This site, on a DUF1027 domain-containing protein from Mycoplasmatota, poses a problem of mixed charge. Lysines and arginines lie among glutamates, with little exposed hydrophobic surface, so a binder must meet polar groups that water already satisfies. The starting design is a helical minibinder of 94 residues. All structures and binding effects here are computed, not measured.

Target: MIIETQFGNFTLIDQTKDAFDIVKFQERYVPETFDKYDYIVGDVASDLLRIKGFFDNTKEKRNLKTIPDYINETCNFACGYFILKRIK

Starting binder: NRRIRRILDRIMDILSEIMNRVRKGDYDREVVERIVRIFRRIAERIRRILERIKRRVERHNHDEALLRAIDDMEVDVSDIESVMNAIDKALAQQ

Predicted starting complex, target first:
Amino acid sequence: MIIETQFGNFTLIDQTKDAFDIVKFQERYVPETFDKYDYIVGDVASDLLRIKGFFDNTKEKRNLKTIPDYINETCNFACGYFILKRIK
Amino acid sequence: NRRIRRILDRIMDILSEIMNRVRKGDYDREVVERIVRIFRRIAERIRRILERIKRRVERHNHDEALLRAIDDMEVDVSDIESVMNAIDKALAQQ
């Protein structure tokens, strides 16, 4: 599913518990910080959204291969999450 | 270390709200500048703590899961610094 935002377009690769809310995502997004990332992973607990960026390049510390472990370590129990891939 | 993660997450949450307020023009400049100065000092201290922990882990038992957690937190510190820089830039344009 393609997500069109004021900060660019993304593919919604995965989500749980209807975690993705475009309004909250755009409120949390800071272009100067997140524009460099290829993936944005969000998690939502008690209506509080957190987003983090991940690179496609596996030589980076936070990259595509680290997303599963990140989700398992940070999004437990009642937490919903989503994964966006930037469309370039 | 879960305590460090909670601090970094809380700082980022507060900075994101400050950025929203700055974009809307709904803020006290002196208060924002003071908060950013405090968070810069905290971020610098956390970066030094992470560097010390990382060196210790690398010397003893190369615990890969712990090294990945430290790397993740170092990126969090860099992202926090990036948001603070963005806030400073937005203030300068006001």

Mutations are always in the binder, and each design is built on and compared with the incumbent, the best so far.

## Design 1

Binder A86 rests against target E32. What happens to predicted affinity with A to D at position 86?

Result: It falls sharply. D86 reaches target V30 and E32, probably crowding a tight spot while setting acid beside acid.

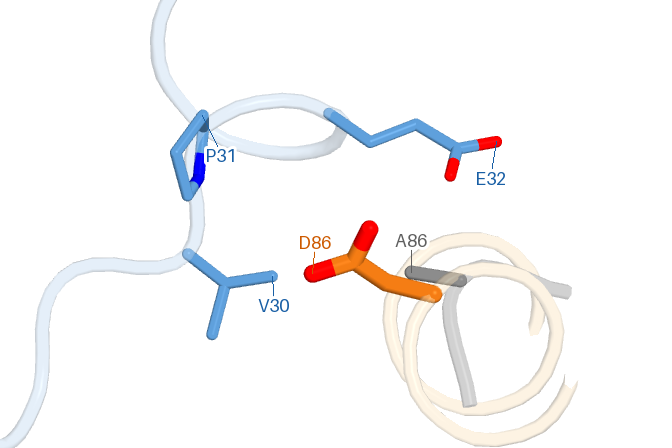
A to D at position 86 near target V30, P31 and E32, with old side chains gray, new ones orange and the target blue. Only one of the repeated predictions is pictured each time, with dashes for its possible hydrogen bonds; some don't hold up in repeat predictions, and the text doesn't count them.

## Design 2

Binder D72 and D76 form salt bridges with target K52 and R62. Would D to E at position 72, with D to R at position 76, be a predicted gain or loss?

Result: Neither one. E72 keeps a bridge to R62, while R76 lies against the like-charged K52. The contacts do not explain why this is tolerated.

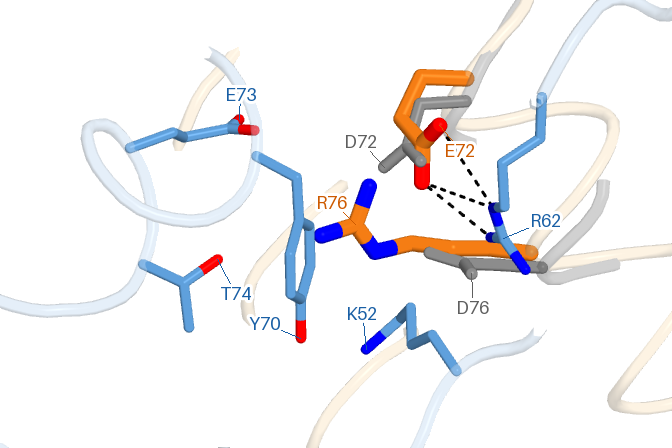
D to E at position 72 and D to R at position 76, near target K52 and R62.

## Design 3

Binder N20 hydrogen-bonds to the backbone of target E27. What is the modelled effect of N to D at position 20?

Result: Neutral. D20 loses that bond and sits against E27 despite their shared charge, suggesting the bond contributes little.

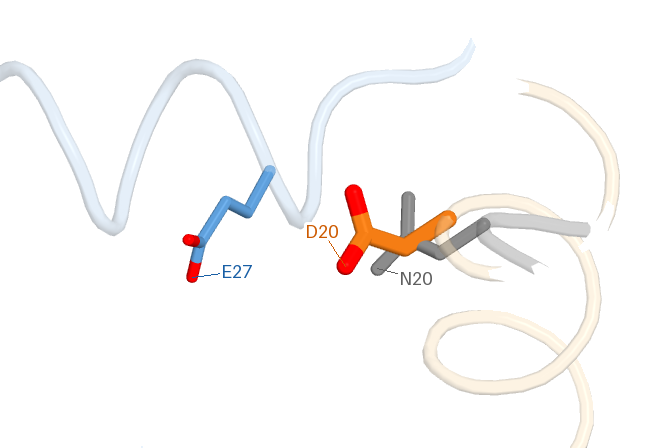
N to D at position 20, beside target E27.

## Design 4

Binder D72 pairs with target K52 and R62, and binder V75 leans on target K61 and R62. How do D to E at position 72 and V to I at position 75 affect the computed favourability of binding?

Result: It is essentially unaffected. I75 keeps the valine's partners, while E72 loses its bridges and approaches target E73. Salt bridges from position 72 appear dispensable.

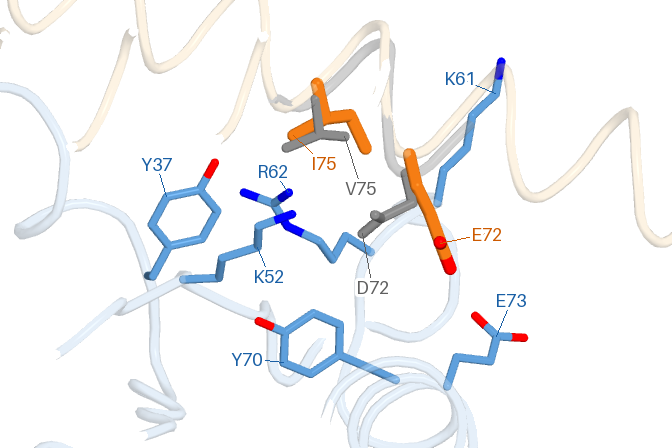
D to E at position 72 and V to I at position 75, near target K61, R62 and E73.

## Design 5

Binder M19 grazes target V30, while binder N20 and R23 hydrogen-bond to the target backbone at E27 and Y29. Is M to L at position 19, N to V at position 20 and R to K at position 23 a predicted improvement or regression?

Result: A regression. L19 settles against V30, but V20 disengages and K23 only brushes target E32. Losing the arginine's bond may matter, though no mutation is isolated.

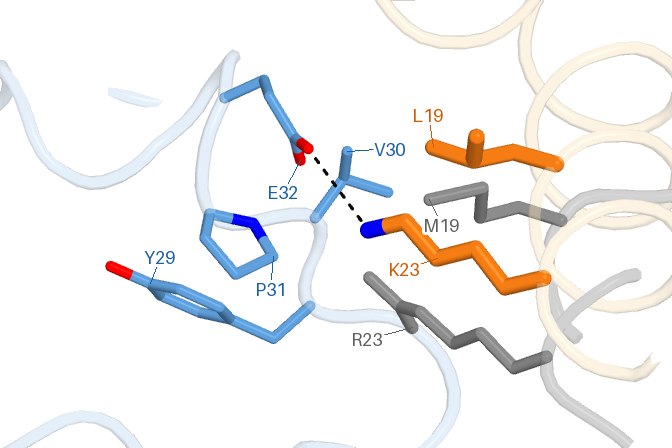
M to L at position 19 and R to K at position 23, near target Y29, V30 and E32.

## Design 6

Binder S16 hydrogen-bonds to target R28. Binder D79 bridges target K36 and R62, hydrogen-bonds to Y37 and touches T33. What happens to predicted affinity with S to E at position 16 and D to Q at position 79?

Result: It falls sharply, and the binder cannot be placed reliably. Removing so connected a charge at 79 is a plausible cause, but E16 may contribute.

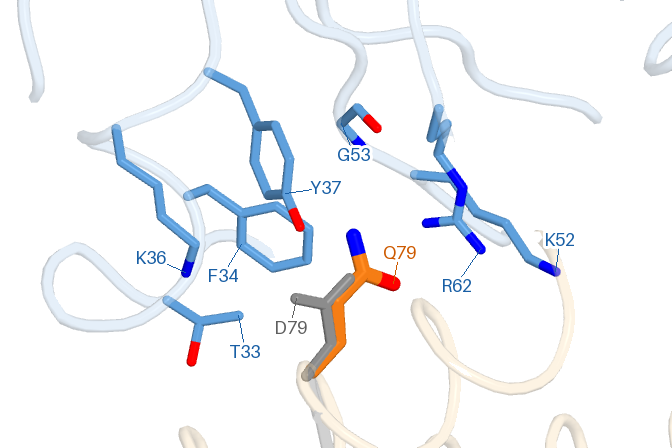
D to Q at position 79, overlaid on the earlier pose near target K36, Y37 and R62.

## Design 7

Binder D71 touches target K61, and binder D79 links target K36, Y37 and R62. Would D to Q at position 71, with D to S at position 79, be a predicted gain or loss?

Result: A large loss. Q71 still meets K61, but the short, uncharged S79 only skims target T33 and Y37. Suspicion again falls on losing D79.

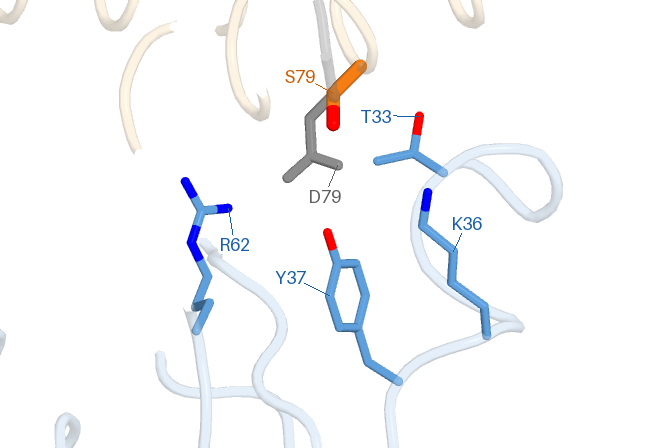
D to S at position 79, near target T33, K36, Y37 and R62.

## Design 8

Binder E74 bridges target K61, and binder A86 meets target E32. What is the modelled effect of E to Y at position 74 with A to E at position 86?

Result: Strongly negative. Y74 finds no lasting partner, although binder D71 takes over the bridge. E86 presses against target V30 and E32, probably repeating the aspartate's crowding and repulsion.

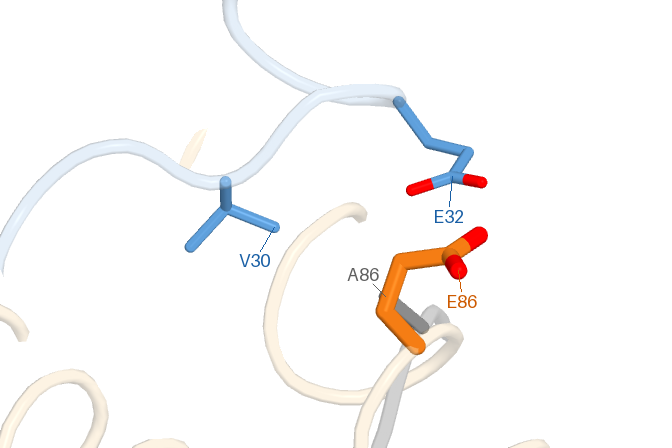
A to E at position 86, near target V30 and E32.

## Design 9

Binder E17 has no regular partner. Binder V83 touches target V30 and T33, with a backbone hydrogen bond to the latter. How do E to D at position 17 and V to T at position 83 affect the computed favourability of binding?

Result: It goes up, making this the incumbent. T83 adds a hydrogen bond to T33 with a valine-sized side chain, while binder S82 loses its hydrogen bonds. D17 remains unpaired, so threonine is the likelier, though unproven, cause.

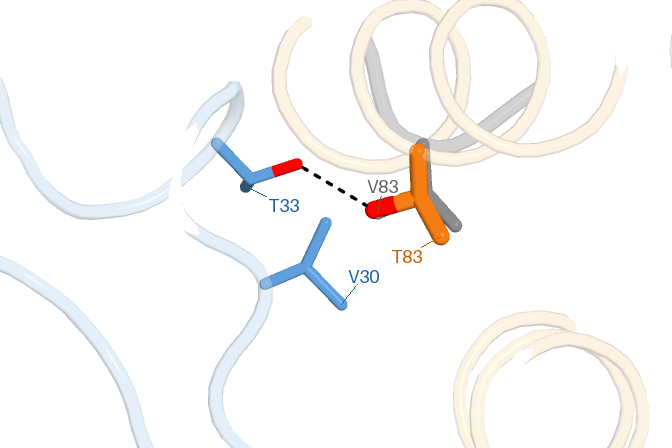
V to T at position 83, near target V30 and T33.

## Design 10

Binder N20 touches and hydrogen-bonds to target E27, and binder K89 grazes target E32. Is N to A at position 20, with K to P at position 89, a predicted improvement or regression?

Result: A regression. A20 scarcely reaches E27, and P89 loses touch with the target. Lost contact or proline's disruption of the helix could be responsible.

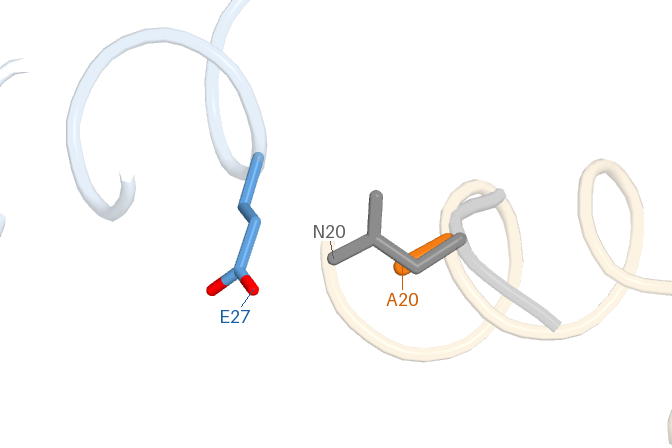
N to A at position 20, beside target E27.

## Design 11

Binder D76 bridges target K52 and R62, and binder A86 abuts target E32. What happens to predicted affinity with D to E at position 76 and A to R at position 86?

Result: It falls sharply. E76 bridges only R62, while R86 meets target V30 and pairs with E32. Even a complementary charge fares poorly, hinting that size matters at 86, though E76 may share the blame.

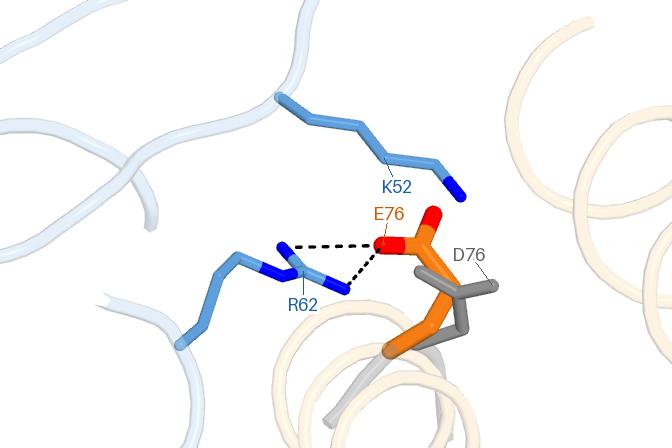
D to E at position 76, near target K52 and R62.

## Design 12

Binder R23 hydrogen-bonds to the backbone of target Y29, and binder D72 pairs with target K52 and R62. Would R to Q at position 23, with D to K at position 72, be a predicted gain or loss?

Result: A loss. Q23 disengages, binder N20 lets go of target E27, and K72 hovers near target K61, R62 and E73. Either the missing arginine or a positive charge among basic neighbours could explain it.

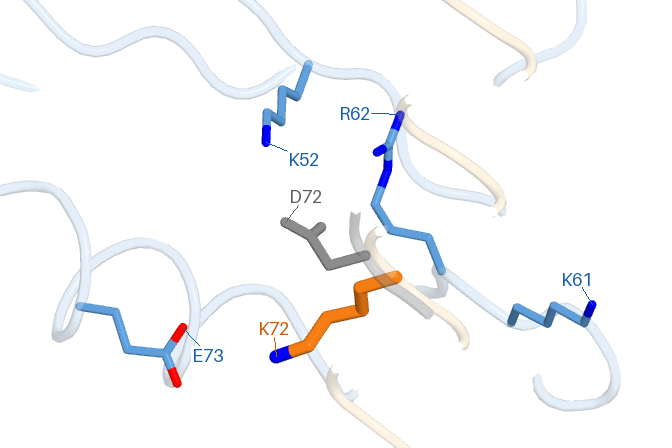
D to K at position 72, near target K52, K61, R62 and E73.

## Design 13

In the incumbent, binder S16 lies against target R28. What is the modelled effect of S to I at position 16?

Result: Positive, and I16 is carried forward. It meets the same arginine, probably covering the nonpolar stem better than serine can.

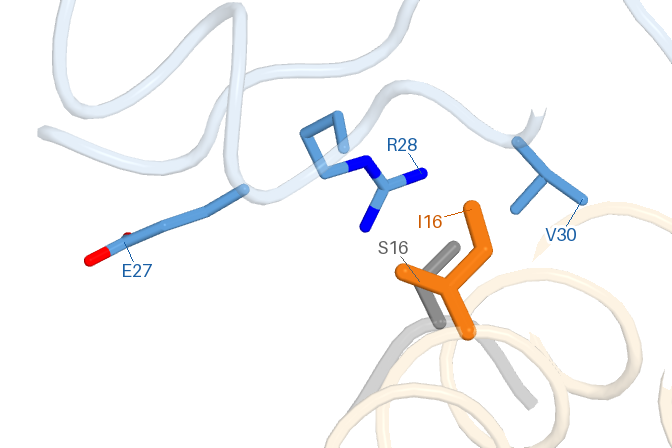
S to I at position 16, near target E27, R28 and V30.

## Design 14

Binder R68 brushes target D69, binder D76 bridges target K52 and R62, and binder A86 touches target E32. How do R to H at position 68, D to R at position 76 and A to L at position 86 affect the computed favourability of binding?

Result: It goes far down, with no trustworthy binding arrangement. R76 was tolerated alongside E72, so bulk at 86 is the leading suspect, though not isolated.

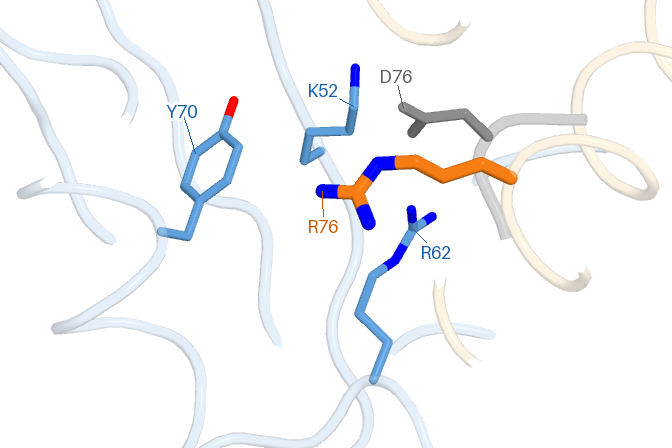
D to R at position 76, near target K52, R62 and Y70.

## Design 15

Binder R5 sits near the like-charged target K52, and binder V75 touches target K61 and R62. Is R to L at position 5, with V to Y at position 75, a predicted improvement or regression?

Result: Neither; it performs on par. L5 grazes K52, while Y75 also reaches target F55 and hydrogen-bonds to E60 and the K61 backbone. These added contacts bring no evident benefit.

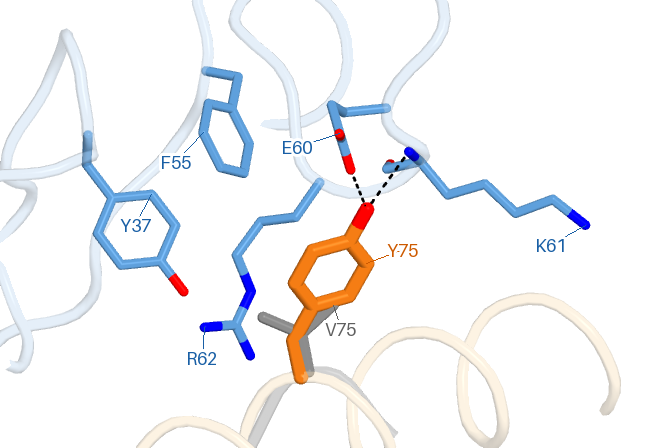
V to Y at position 75, near target F55, E60, K61 and R62.

## Design 16

Binder D13 bridges target R28, binder N20 hydrogen-bonds to target E27, and binder D72 pairs with target K52 and R62. What happens to predicted affinity with D to A at position 13, N to I at position 20 and D to S at position 72?

Result: It rises, and all three are kept. A13 and S72 make backbone hydrogen bonds with R28 and R62 respectively, I20 rests on E27, and binder D17 takes over the R28 bridge. Shedding redundant charges may ease desolvation, but credit cannot be divided.

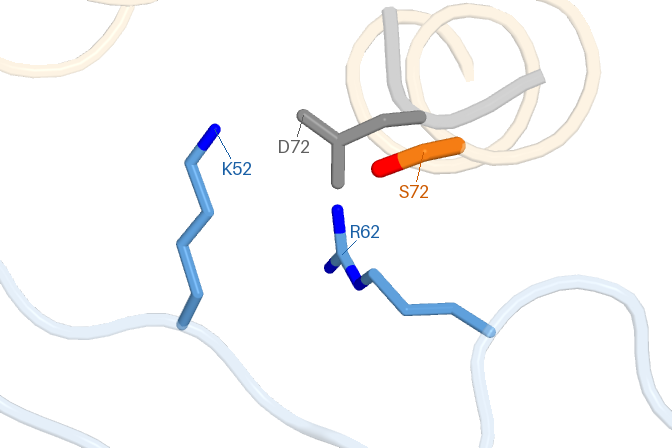
D to S at position 72, near target K52 and R62.

## What the target wants

The best design overall is this last one, predicted to bind far better than the start through a confidently modelled interface. It carries A13, I16, D17, I20, S72 and T83.

Final binder: NRRIRRILDRIMAILIDIMIRVRKGDYDREVVERIVRIFRRIAERIRRILERIKRRVERHNHDEALLRAIDSMEVDVSDIESTMNAIDKALAQQ

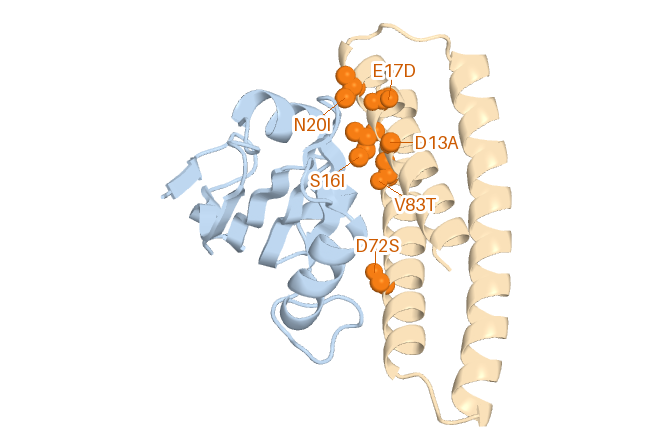
The final complex, with the target pale blue, the binder pale orange and mutated side chains as orange spheres.

On the binder's third helix, the predictions favour aspartate at 79 among target K36, Y37 and R62, threonine at 83 against target T33, and alanine at 86 beside target E32. On the first helix, they favour isoleucine at 16 against target R28 and arginine at 23 for the target Y29 backbone. The final design also uses D17 to bridge R28 and I20 to cover E27. Only the preferences at 16 and 86 rest on single mutations.

Binder D9 and D76 pair with the target's basic patch around R50, K52 and R62, but position 72 needs no charge, and 75 accepts larger side chains. The predictions argue against enlarging 86, neutralising 79 or replacing R23, and more cautiously against lysine at 72 or proline at 89.